Biochemist: The target is preprotein translocase subunit SecA from Legionellaceae: MNDELDSKKMNEMDILRLFYDEMVAQGVTREQVFLSIEEEAAAKLSQKIKAPVSVEDAQKLADICIANEWLERTTADPNYKYLSLTENGLQIVLVNQYT

The starting minibinder is: SSRFRRYRRSLERMLELVDEGDYEALERLARELKEEFVNSPKKKQRAFAIMLGQFAEYVRESMESGNISRRSMKKFIRIMINALDELAAEEAAQ

How does it sit?

Structural biologist: Its third helix runs from target Q26 past F34 to K81 and Y82, while its fourth covers target Q32, F34 and the loop around T75. All structures and binding outcomes here are computed, not measured.

Biochemist: That design is our template, the best so far. Binder M51 lies against target Q32 and F34, while E61 bonds with target K81 and Y82. Would you estimate that M51Y with E61D strengthens, weakens or preserves binding?

Structural biologist: Weakens it greatly, by this prediction, leaving no reliable pose. Tyrosine may crowd its neighbours, or the shorter aspartate may miss its partners.

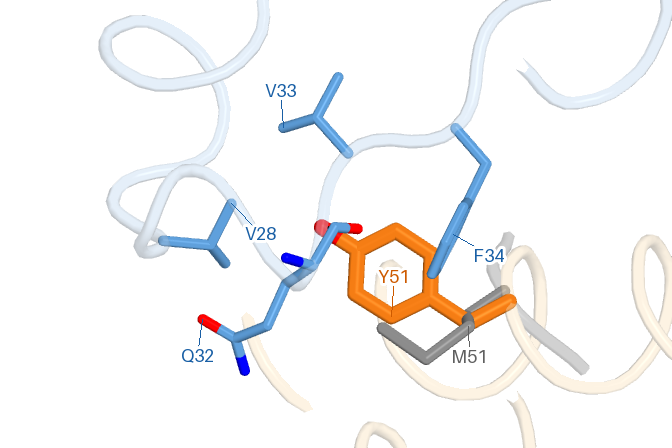
M51Y beside target Q32 and F34, with the old side chain gray, the new one orange and target residues blue. Only one of the repeated predictions is pictured each time, with dashes for its possible hydrogen bonds; the text goes by what most predictions agree on, which may be fewer bonds.

Biochemist: Binder K43 rests on target Q26. Does K43I, also paired with E61D, make a better binder?

Structural biologist: No, a far worse one in the model. E61D is the shared suspect, though neither variant isolates it.

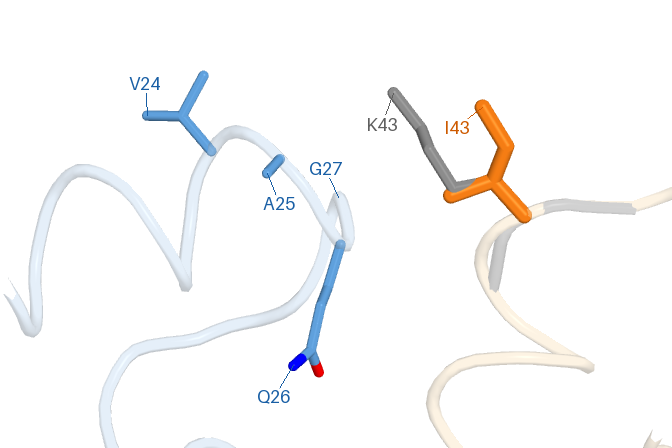
K43I near target Q26, overlaid on the earlier pose.

Biochemist: Binder Y58 contacts target T75 and Y82, and A83 meets target Q32. Does binding get worse or better with Y58F and A83F?

Structural biologist: Much worse, the prediction says. A missing hydroxyl or added bulk could be responsible, but there are no dependable contacts to tell us.

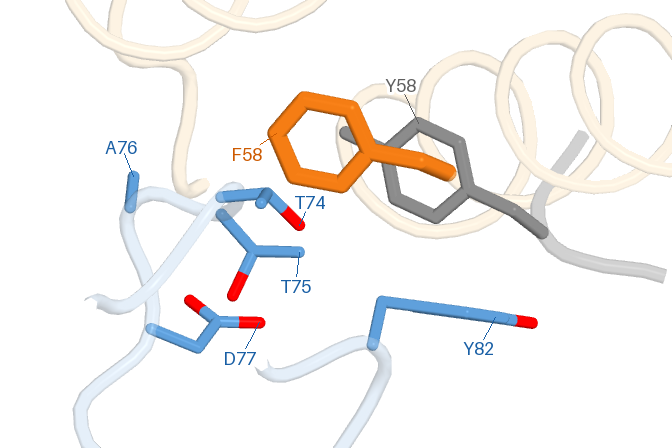
Y58F beside target T75 and Y82.

Biochemist: K43L changes the lysine on target Q26, and S69D a loop serine grazing target A76. Is binding diminished?

Structural biologist: Yes, predicted binding is sharply diminished. Leucine may suit that polar neighbour less well than lysine does.

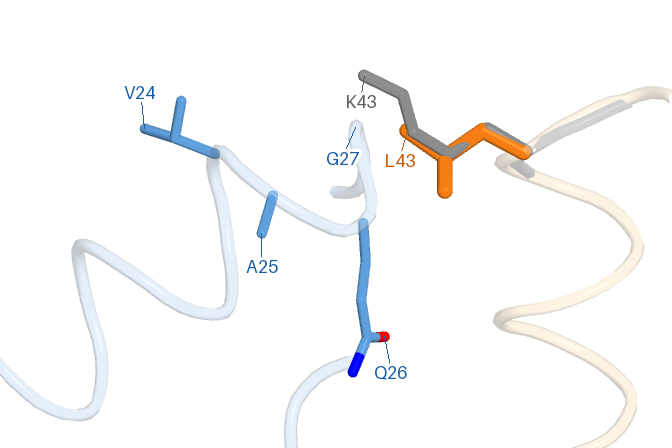
K43L near target Q26, superimposed on the earlier pose.

Biochemist: Binder E86 hydrogen-bonds to target Q32. Explain what E86I does together with K43Q.

Structural biologist: The pair severely impairs modelled binding. Isoleucine cannot make that bond, and glutamine lacks lysine's charge; either loss might matter.

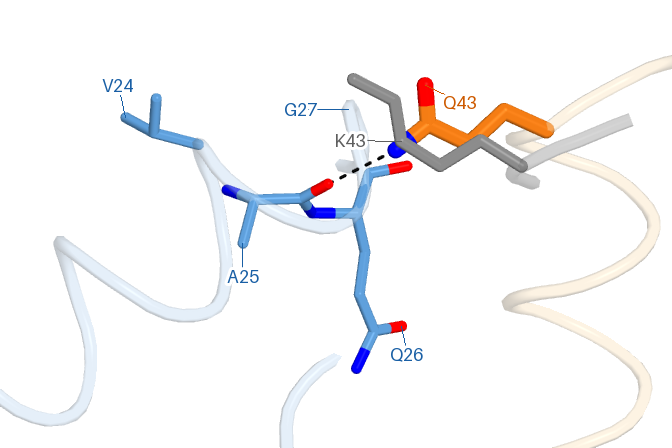
K43Q beside target A25 and Q26.

Biochemist: Binder Q54 bonds to the target's F34 backbone and lies against its F34 and Y82, while binder E57 only brushes that tyrosine. Judge Q54Y with E57M: does binding drop?

Structural biologist: Yes, it is predicted to drop steeply. A rigid ring probably cannot reproduce glutamine's hydrogen bond in that space.

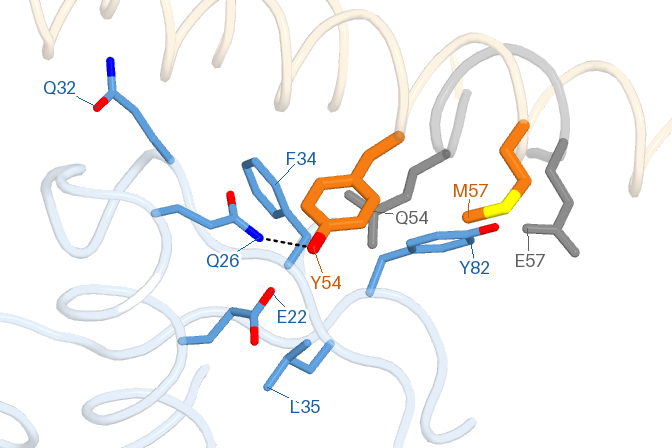
Q54Y and E57M near target F34 and Y82.

Biochemist: Binder K75 skims target R73 and T74. What is your best estimate for K75L with K43I?

Structural biologist: Far weaker predicted binding. With K75 so peripheral, I suspect the loss of K43 beside target Q26.

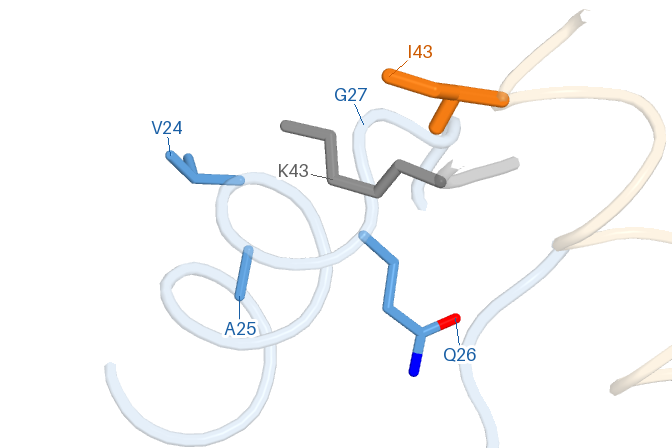
K43I beside target A25 and Q26.

Biochemist: Binder I79 leans on target F34, and A83 on target Q32. Do I79R and A83F make a better binder?

Structural biologist: Yes, by this prediction, and this becomes the template. R79 keeps the F34 contact, hydrogen-bonds to the target's E31 backbone and S84, and forms a salt bridge with target E72. F83 lies against target Q32. Elsewhere, binder K44 shifts from target G27 to V28, and Y58 loses its backbone bond to target Y82.

Arginine plausibly fits because its hydrocarbon stem covers the ring while its tip reaches polar groups, although the credit cannot be divided between the mutations.

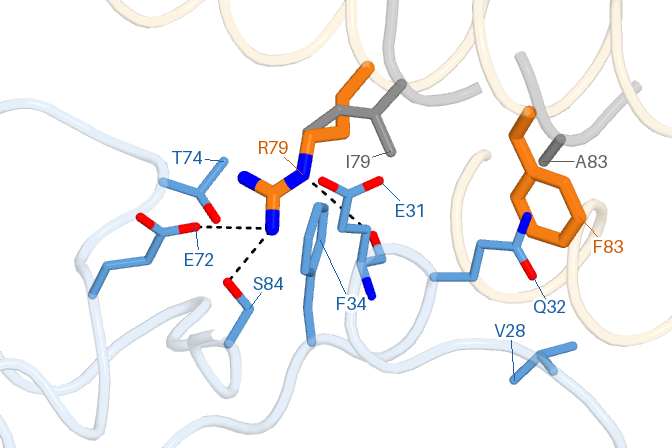
I79R and A83F among target E31, Q32, F34, E72 and S84.

Biochemist: Binder E61 bonds with target K81 and Y82; S72 touches target T75 and bonds to the target's A76 backbone. Is binding worse or better with E61Y and S72H?

Structural biologist: Much worse, most likely, with no settled placement in the model. Tyrosine forfeits the salt bridge, and histidine may be too large beside that loop.

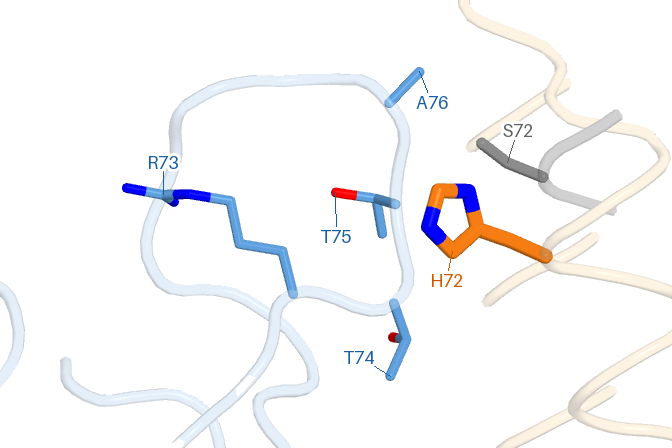
S72H beside target T75 and A76.

Biochemist: Binder A47 meets target Q26, and F76 nestles against target F34, T74 and Y82. Is binding diminished by A47S with F76W?

Structural biologist: No, predicted binding is enhanced, and both join the template. S47 keeps the Q26 contact and adds a hydrogen bond to it, while W76 covers target F34, T75 and Y82. A small hydroxyl and a broader ring could each help. The gain comes despite binder K75 losing contacts with target R73 and T74, and R79 its bond to target S84.

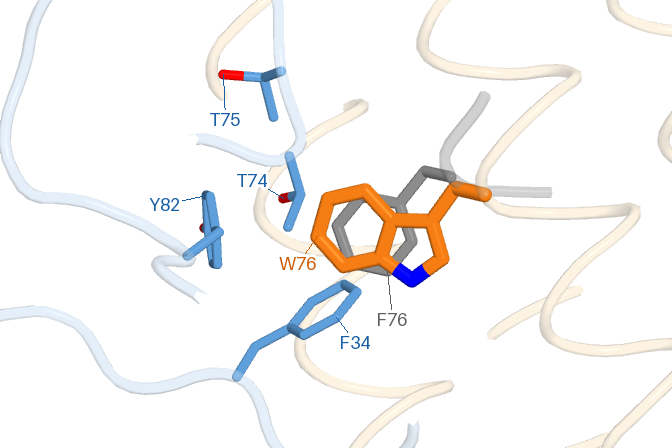
F76W among target F34, T74, T75 and Y82.

Biochemist: Binder K44 rests on target V28, and S69 grazes target A76. Explain what K44R with S69D does.

Structural biologist: It leaves computed binding about unchanged, so the template stays. R44 trades its packing for a bond to the target's G27 backbone, and D69 remains marginal. That tolerance hints that K43L was the trouble in the earlier S69D variant.

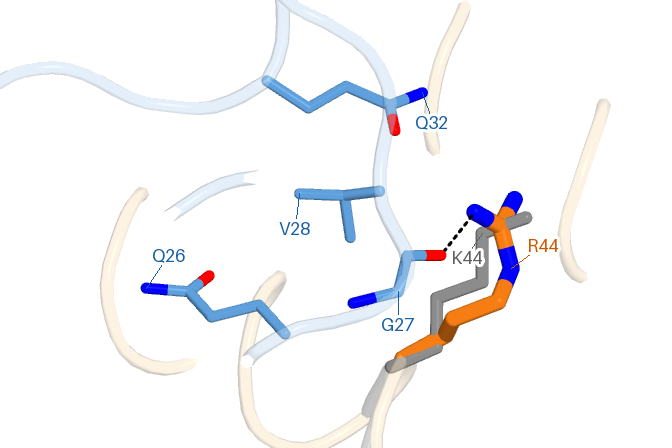
K44R beside target G27 and V28.

Biochemist: Binder W76 and R79 both cover target F34, and R79 bonds to the target's E31 backbone. Judge W76L with R79S: does binding drop?

Structural biologist: Yes, drastically in the prediction. Both side chains shrink, probably leaving F34 poorly covered.

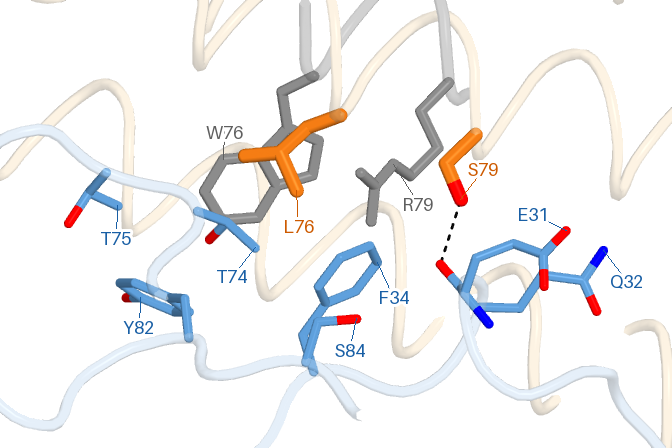
R79S and W76L near target E31, F34 and Y82.

Biochemist: At those same positions, would W76K with R79S strengthen, weaken or preserve binding?

Structural biologist: Weaken it greatly, by the computed estimate. Lysine would bring a charge against aromatic rings that may prefer tryptophan's flat face, though R79S could explain both results.

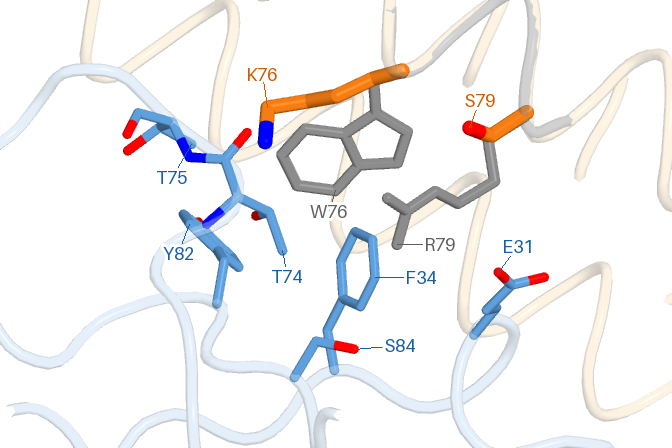
W76K and R79S near target F34 and Y82, overlaid on the earlier pose.

Biochemist: E61D alters the partner of target K81, and R79D that of the target's E31 backbone. Is this a better binder?

Structural biologist: No, it is predicted to be far worse. Both lose reach, and aspartate cannot donate a hydrogen bond as arginine does, which may contribute.

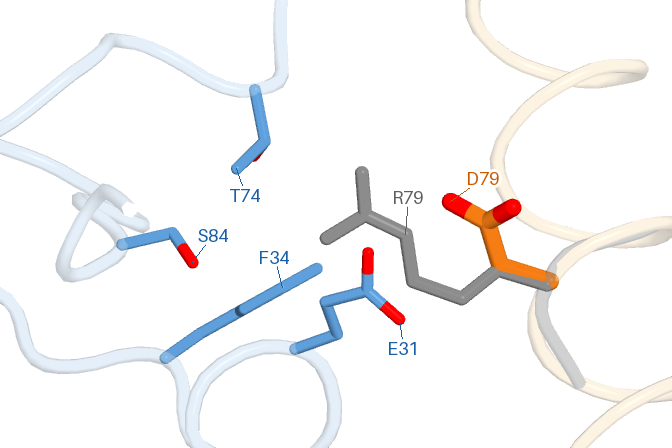
R79D near target E31 and F34, placed on the earlier pose.

Biochemist: With those same contacts in play, is binding worse or better with E61I and R79K?

Structural biologist: Much worse, the model suggests. Isoleucine cannot pair with target K81, so lysine at 79 is not necessarily at fault.

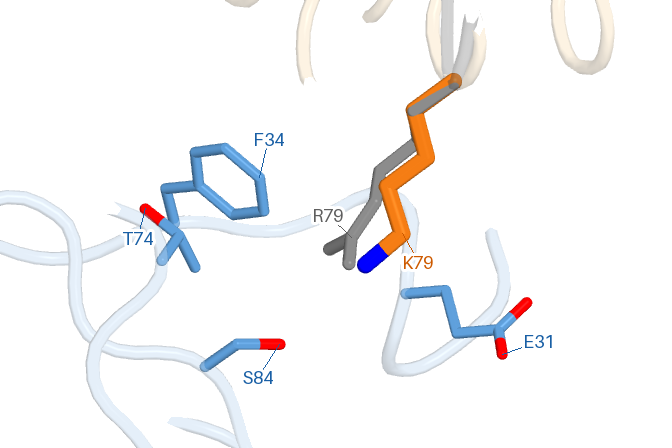
R79K near target E31 and F34, superimposed on the earlier pose.

Biochemist: Binder I50 hardly reaches target Q26, while K44 sits on target V28. Is binding diminished by K44R with I50K?

Structural biologist: No, predicted binding is about the same, and the template stands. K50 forms a salt bridge with target E22, R44 bonds to the target's G27 backbone, and R79 gains contacts with target E31 and S84. However, binder S47, M51 and W76 lose packing on target Q26, Q32 and T75, respectively, so gains and losses may cancel.

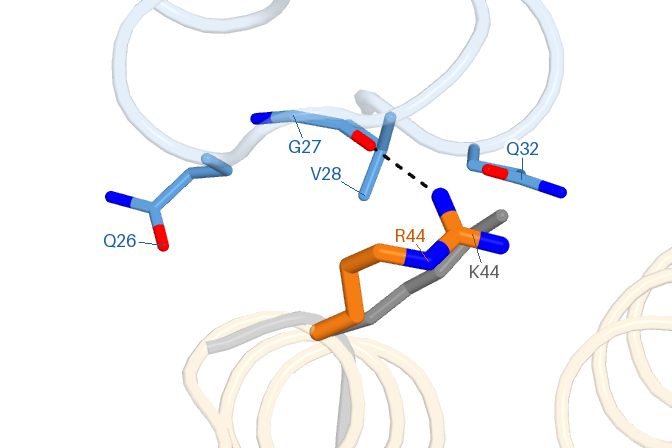
K44R near target Q26, G27 and V28.

Biochemist: Binder S47 bonds to target Q26, and F83 lies on target Q32. Explain what S47L with F83Y does.

Structural biologist: It badly impairs expected binding. Leucine removes the hydroxyl and may overfill a small space, though the tyrosine could also contribute.

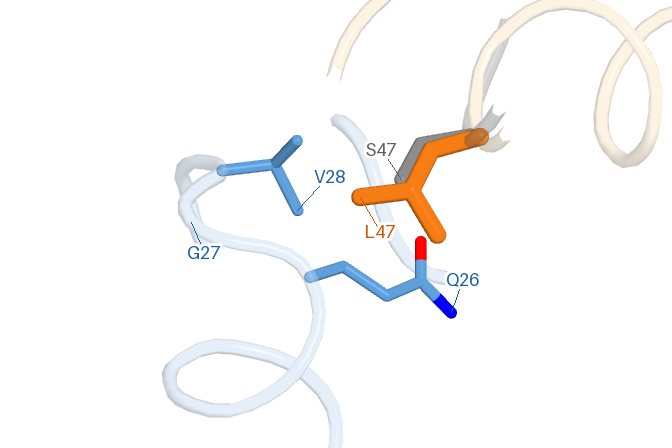
S47L near target Q26, overlaid on the earlier pose.

Biochemist: Binder K43 and Q54 bond to the target backbone at A25 and F34, respectively. Judge K43N with Q54Y: does binding drop?

Structural biologist: Yes, predicted binding plunges. Asparagine may be too short, and tyrosine too bulky, to keep those bonds.

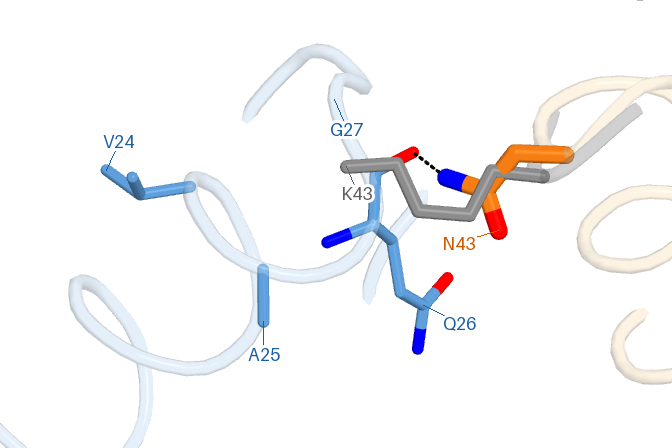
K43N beside target A25 and Q26.

Biochemist: Which design is best overall?

Structural biologist: The one carrying A47S, F76W, I79R and A83F, with a confidently modelled interface and far better predicted binding than the start: SSRFRRYRRSLERMLELVDEGDYEALERLARELKEEFVNSPKKKQRSFAIMLGQFAEYVRESMESGNISRRSMKKWIRRMINFLDELAAEEAAQ

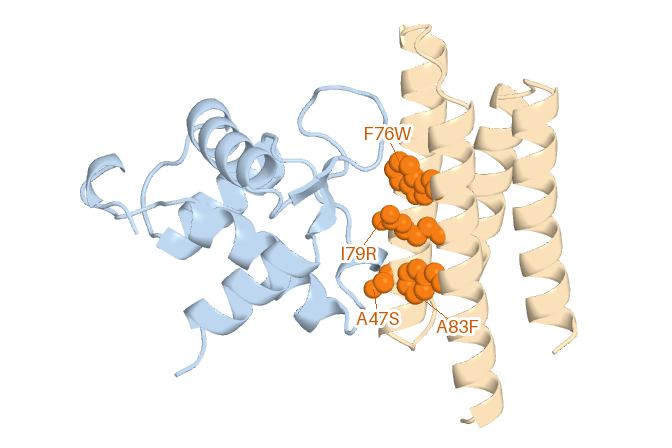
The final complex, with the target pale blue, the binder pale orange and the mutated side chains as orange spheres.

Biochemist: What does this target want from a binder?

Structural biologist: The predictions favor covering target F34 and Y82 with large side chains: binder M51, Y58, W76 and the stem of R79. Around them, they favor long hydrogen-bond donors at binder 43, 54 and 79 to reach the target backbone, and glutamate at 61 for target K81 and Y82. Small serines suit binder 47 and 72, while F83 and E86 meet target Q32.

Binder 44, 50 and 69 tolerate the charged replacements tried, without clear gain. Since the mutations come in pairs, individual preferences remain inferences, but the predictions argue against replacing binder K43, Q54 or E61, shrinking W76 and R79, or putting bulky side chains at 47 and 72.